Engineer: The target is a bacterial BrnT family toxin, with this sequence: MIFEWDEEKNELNKSKHGISFEKATEVFDDPDRVEYFDELHSDEEDRWIVIGYAGDILFVVFTERESGNVTRLISARRATAYERREYYGNN

The starting nanobody, numbered sequentially along its chain, is: QVQLVESGGGLVQSGDSLRLSCTASGRISSKAVLGWYRQAPGKRRELVADIDGKGKAAYADSVKGRFTISRDNTKDTVYLQMNSLKPEDTAVYYCNAFDDDTGEDYWGKGTQVTVSS

Predicted starting complex, target first:
Amino acid sequence: MIFEWDEEKNELNKSKHGISFEKATEVFDDPDRVEYFDELHSDEEDRWIVIGYAGDILFVVFTERESGNVTRLISARRATAYERREYYGNN
Amino acid sequence: QVQLVESGGGLVQSGDSLRLSCTASGRISSKAVLGWYRQAPGKRRELVADIDGKGKAAYADSVKGRFTISRDNTKDTVYLQMNSLKPEDTAVYYCNAFDDDTGEDYWGKGTQVTVSS
């Protein structure tokens, strides 16, 4: 899996959330991760959400490029208590 | 740093009741979400119940009607009343405290609950 991002957005994400996009890529190695389509933010470009483990349970927004060969990170933050139910719950 | 200590686990028979308690070694935010999780051998850790700072509780479908979560913010303690226990409730039960605002995430070391048939 190949990852990319805007480095200026990575710096903003570290400043705002304390999480680097480099660290956030680890959620894609979590076999228990939950992925779903972001209906609210997929108007002009399909956006996806992954909830997975990377030291903490993270909420990562991404899109796919190059026909799914490249995963572009858009934002990463710690999951909320409600979102953690998705990860630990029986869906 | 806060430490969570679970108690009340043990070996019981099917149909019995147990009450789990979890007490923090320090102050936990009254807004933190407190919860009980469990992990059986060979399975992933799953949510059993949680309760927010306003006292609103949520339960896994497998325990609804049998288990009750409650909290006492004056004692920094969360409880799980487990009634009508079944062998499938056998697991290590973990206490968790999570603060959405700060991202603080505390876990206990767990207490074993074993329900014999």

Analyst: All structures and binding outcomes here come from computation, and none is an experimental measurement.

Engineer: The first trial is V33T, in the binder's CDR1, where the valine rests against the target's A81. What happens?

Analyst: It comes out ahead in the prediction and becomes the running best. T33 still rests against A81. Threonine keeps valine's branched shape but swaps a methyl for a hydroxyl, which may suit a partly exposed spot, though the contacts don't explain the gain.

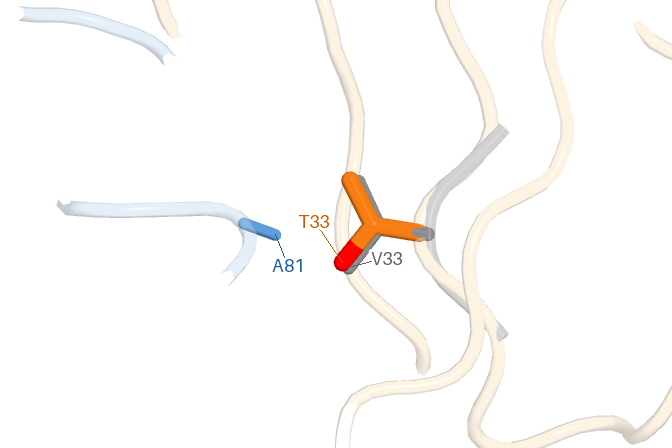
V33T beside the target's A81, with the old side chain in gray, the new one in orange and target residues in blue. Dashes in these pictures mark polar contacts in a single prediction; the text counts only contacts that most of the models share.

Engineer: With T33 in place, what about T102W in CDR3? That threonine only grazes the target's R78.

Analyst: Computed binding goes down sharply. The tryptophan also just grazes R78, so its large ring gains no real contact. The loop may tolerate the bulk poorly, or it may miss the threonine's hydroxyl.

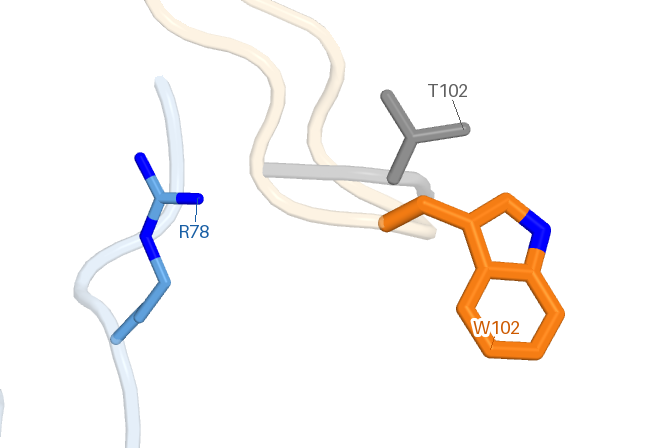
T102W, shown with the target's R78.

Engineer: Next door is G103I. The glycine, too, makes only glancing contact with the target's R78.

Analyst: It underperforms badly in silico, although the isoleucine now lies against R78. Glycine can adopt backbone angles that other residues find difficult, so the loop may need that freedom more than the added contact.

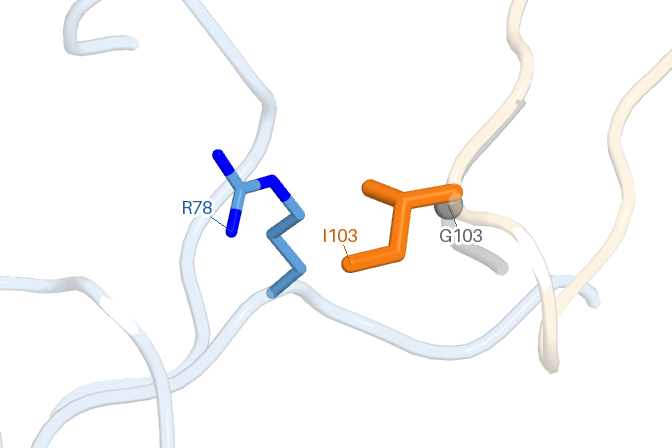
G103I, shown with the target's R78.

Engineer: The binder's D105, also in CDR3, forms a salt bridge with the target's R84. How does D105R fare?

Analyst: It is predicted to be very harmful, and the complex can no longer be placed with confidence. The mutation removes R84's negative partner and substitutes a positive charge, which probably repels it.

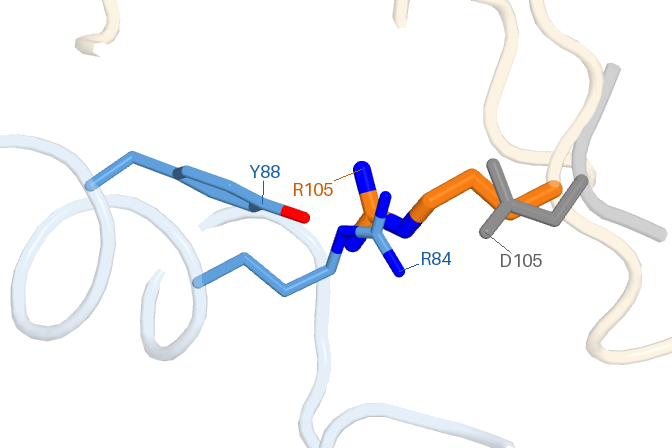
D105R laid onto the earlier design's pose, with the target's R84 and Y88.

Engineer: And D101E, at a CDR3 aspartate that just brushes the target's R78?

Analyst: The prediction is essentially unchanged, so the running best keeps D101. Glutamate carries the same charge on a longer side chain and still only brushes R78, so the extra reach seems to offer nothing.

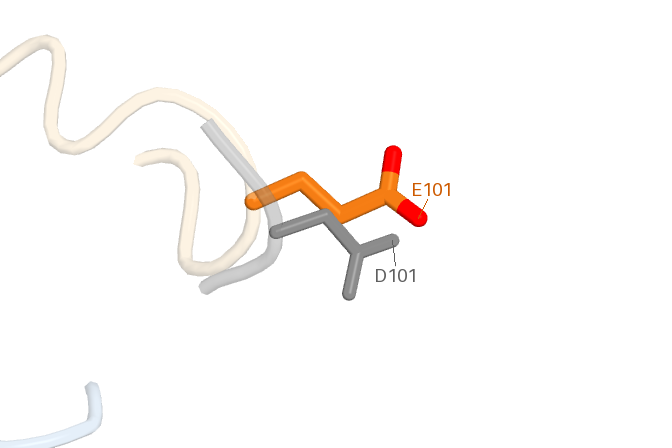
D101E, with no target residue near enough to draw.

Engineer: G103E puts an acid in place of the glycine that skims the target's R78. What does that do?

Analyst: The design comes out behind in the prediction. E103 lies against R78 and even forms a salt bridge with it. That pairing looks attractive, but it apparently cannot repay the cost of replacing glycine.

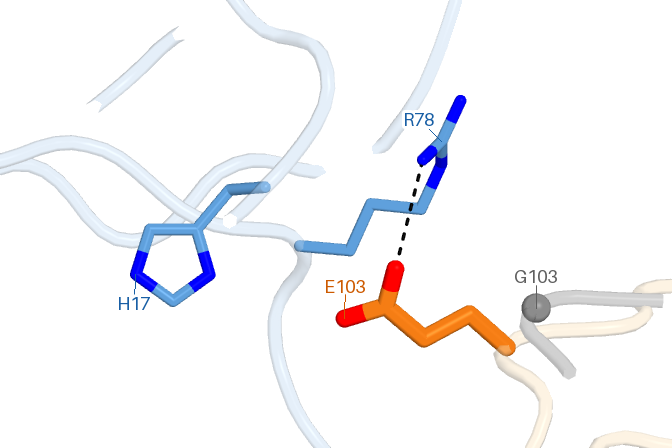
G103E, shown with the target's H17 and R78.

Engineer: Over in CDR2 there is A58F. The alanine hardly reaches the target's R85.

Analyst: The modelled interface improves, and this becomes the running best, carrying both T33 and F58. The phenylalanine settles against R85, and the binder's framework R44 picks up a contact with the target's N91. An aromatic ring suits arginine's long stem and flat charged end, so it probably covers surface that alanine leaves open.

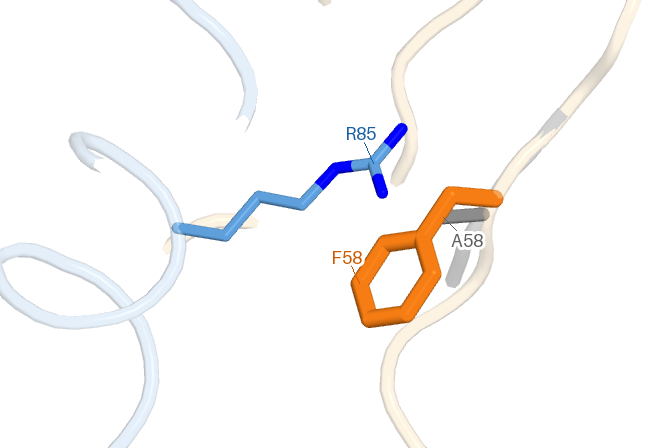
A58F, shown with the target's R85.

Engineer: On that new background, what about G103R, again replacing the glycine at the edge of the target's R78?

Analyst: Computed binding goes down. R103 touches R78, bringing two positive charges together. The binder's D105 also ends up near the target's similarly charged D56, and R44 loses N91. Repulsion may contribute, but glutamate also falls behind here, so losing glycine is the likelier common cause.

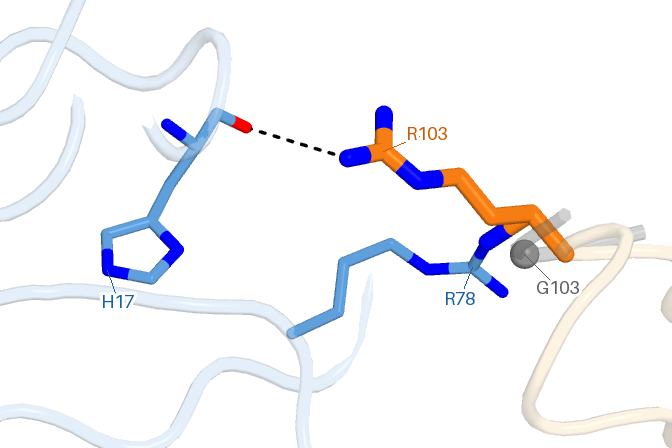
G103R, shown with the target's H17 and R78.

Engineer: E104D shortens a CDR3 acid that has no lasting contact with the target. Does it matter?

Analyst: It is predicted to be harmless but no help, and is not kept. D104 likewise stays clear of the target. The binder's R44 loses N91 without a noticeable penalty, which suggests that contact counts for little.

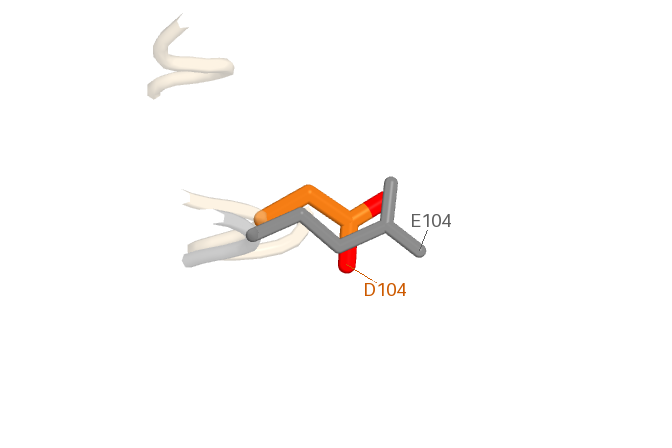
E104D, with no target residue close enough to show.

Engineer: D105G removes the side chain that pairs with the target's R84. What is the result?

Analyst: The modelled interface deteriorates severely. G105 makes no stable contact with the target. Since glycine adds neither bulk nor positive charge, this points to the lost salt bridge itself, though a looser backbone could add to the cost.

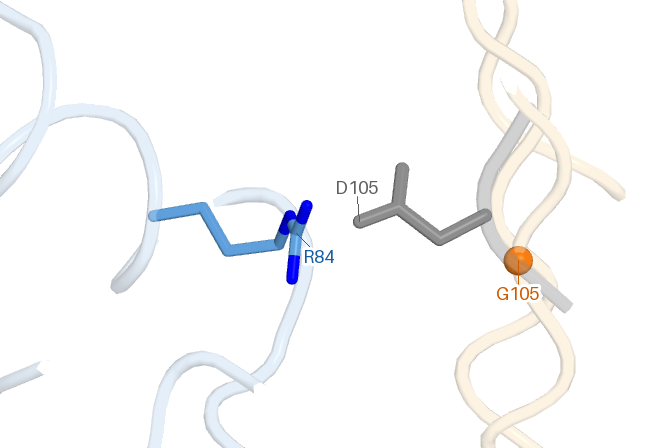
D105G, shown with the target's R84.

Engineer: What about G103Q, a neutral, polar replacement for the glycine that grazes the target's R78?

Analyst: It underperforms the running best in silico. Q103 leans on R78, and the binder's R44 lets go of N91. Negative, positive and neutral side chains all fall behind here, which suggests a constraint of loop shape or space.

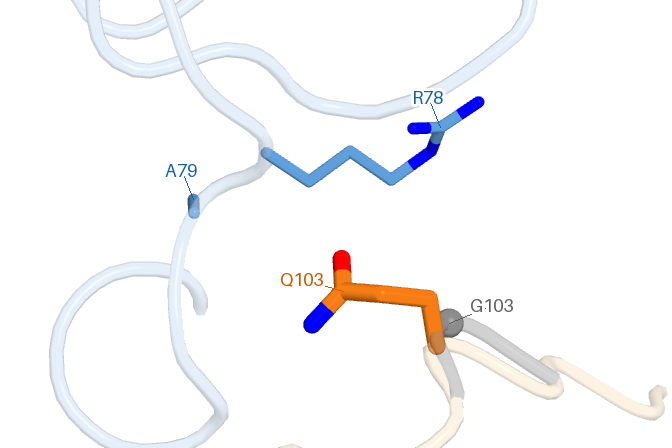
G103Q, shown with the target's R78 and A79.

Engineer: In CDR1, A32S adds a hydroxyl to a residue with no consistent target contact. Any effect?

Analyst: Computed binding stays about level, and A32 remains. The serine doesn't engage the target either, so this small change probably falls outside the interface.

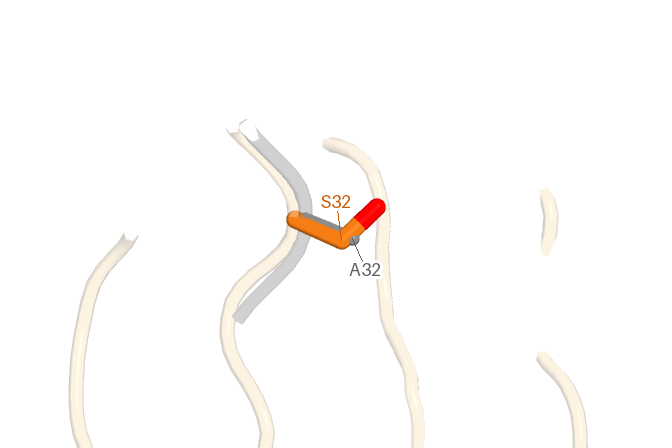
A32S, with no target residue within drawing range.

Engineer: A57P sits in CDR2, beside the binder's F58. The alanine has no regular contact with the target.

Analyst: It comes out roughly even in the prediction and is not carried forward. P57 stays off the target, and the binder's R44 loses N91. Proline restricts the backbone, which this position seems to accept without benefit.

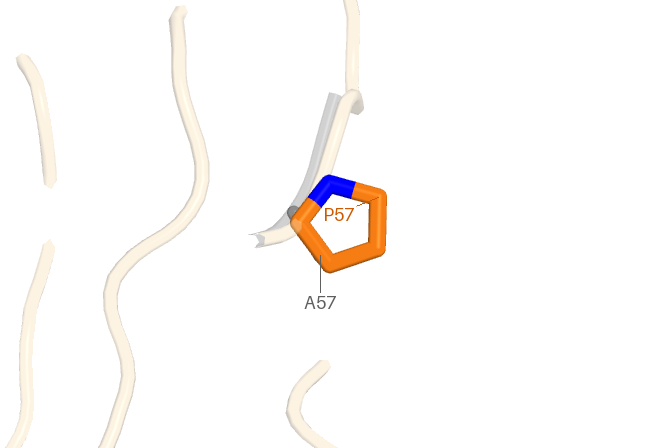
A57P, with no target residue near enough to appear.

Engineer: D101E comes up again, now with F58 present. The aspartate still only brushes the target's R78.

Analyst: Once more it is neutral in silico, so D101 stays. This time E101 has a backbone hydrogen bond with R78, while the binder's R44 loses N91. Either acid seems to serve on both backgrounds.

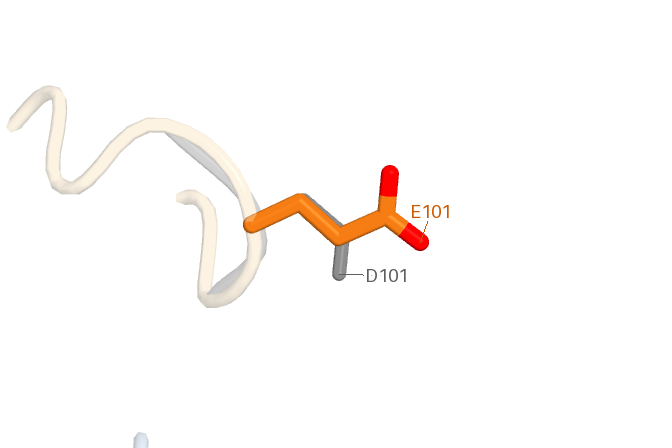
D101E on the F58 background, with no target residue close enough to draw.

Engineer: D105F trades the salt bridge with the target's R84 for an aromatic ring. How does that go?

Analyst: It comes out far behind in the prediction, and the binder shifts position. F105 lies against the target's R78 instead. The binder's R44 leaves its close contacts with D32 and N91, bridging to D30, touching Y53 and hydrogen bonding to Y87. The binder's L47 also loses its backbone hydrogen bond with the target's Y88. The original salt bridge may therefore help hold the whole arrangement in place.

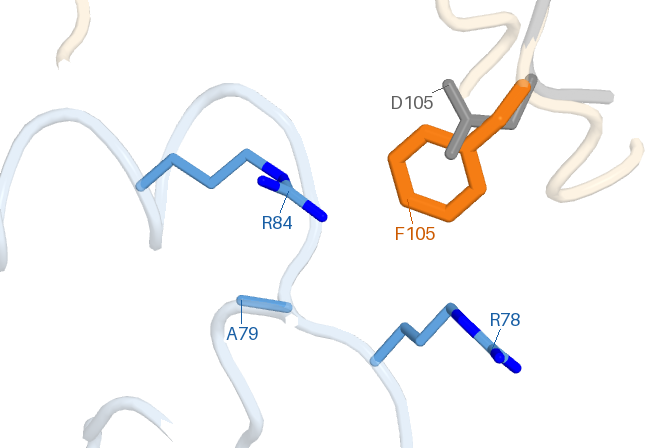
D105F, with the old binder laid onto the new pose and the target's R78, A79 and R84 drawn.

Engineer: And D105Q, which puts a neutral amide in place of the acid paired with the target's R84?

Analyst: Computed binding drops steeply. Q105 does hydrogen bond to R84, while the binder's R44 loses N91. A neutral hydrogen bond apparently cannot stand in for the charge pair, and the longer side chain may also fit less well.

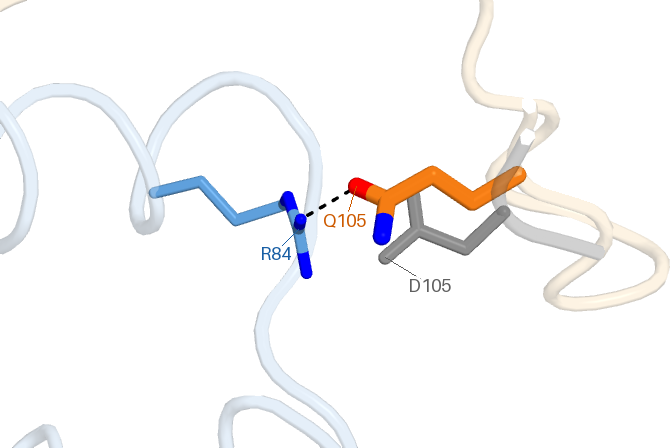
D105Q, shown with the target's R84.

Engineer: G103I returns, this time alongside F58, replacing the glycine that skims the target's R78.

Analyst: Again it is predicted to be very harmful. I103 presses against R78, and the binder's R44 loses N91. Isoleucine branches right beside the backbone, which could explain why it costs more here than glutamate, arginine or glutamine.

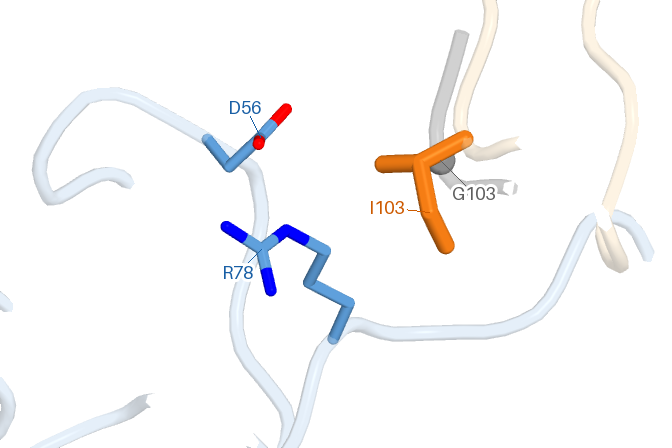
G103I on the F58 background, with the target's D56 and R78.

Engineer: T102S takes a methyl off the threonine that lightly touches the target's R78. What follows?

Analyst: The modelled interface is about as good as before, and the running best keeps T102. S102 has a backbone hydrogen bond with R78, and the binder's R44 loses N91. The methyl seems dispensable when the hydroxyl remains.

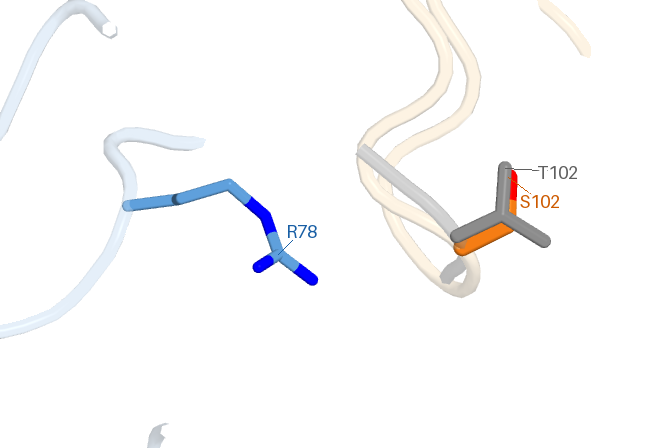
T102S, shown with the target's R78.

Engineer: And T102V, which swaps the hydroxyl for a methyl at that same glancing contact with the target's R78?

Analyst: It underperforms by a wide margin in silico. V102 has no lasting target contact, the binder's D105 sits near the like charge of the target's D56, and R44 loses N91. Valine is nearly threonine's size, so bulk is an unlikely cause. Serine is tolerated while valine and tryptophan are not, which suggests that the hydroxyl matters, perhaps by supporting the loop's shape.

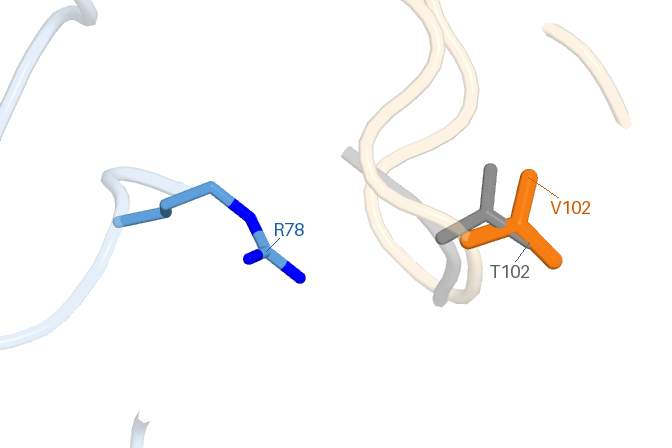
T102V, shown with the target's R78.

Engineer: Which design is best overall?

Analyst: The one carrying V33T and A58F. It comes out far ahead of the starting nanobody in the prediction, with moderate confidence in the modelled interface. Its sequence is: QVQLVESGGGLVQSGDSLRLSCTASGRISSKATLGWYRQAPGKRRELVADIDGKGKAFYADSVKGRFTISRDNTKDTVYLQMNSLKPEDTAVYYCNAFDDDTGEDYWGKGTQVTVSS

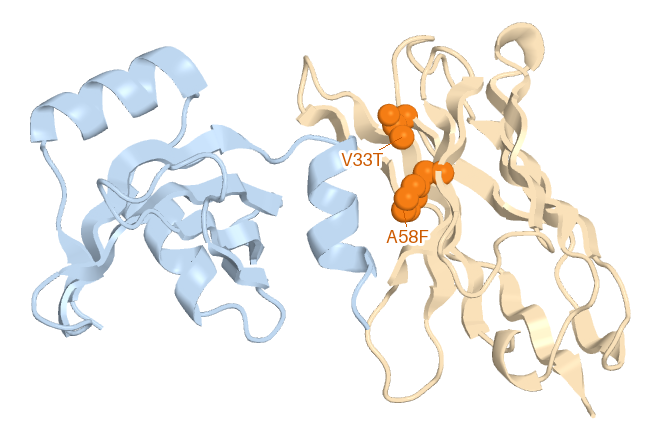
The whole final complex, with the target in pale blue, the binder in pale orange and the side chains that differ from the start as orange spheres.

Engineer: So what does this target want from a binder?

Analyst: The predictions favor a binder that meets the target's helical A81, R84, R85, Y87 and Y88 with paired charges and aromatic contacts. The clearest requirement is aspartate at binder position 105, facing R84, since every replacement tried is predicted to be very harmful. The target's R85 takes a salt bridge from D50 and favors phenylalanine over alanine at 58, while A81 favors threonine over valine at 33.

Other binder residues carry the modelled interface but are never varied, so their preferences are untested. In CDR3, F98 covers the target's T80, A81 and R84, and D100 touches T80 and hydrogen bonds to A81's backbone. In the framework, Y37, L47 and W107 gather around the target's Y88, with L47 also bonding to its backbone and touching R85. R44 pairs with the target's D32 and hydrogen bonds to Y87's backbone.

Near the target's R78, the predictions favor keeping glycine at binder position 103 and a small hydroxyl-bearing residue at 102. Positions 32, 57, 101 and 104 accept the substitutions tried without gain. The changes to avoid are removing the acid at 105, placing hydrophobic residues at 102, and giving up G103 for extra contact with R78, even a salt bridge.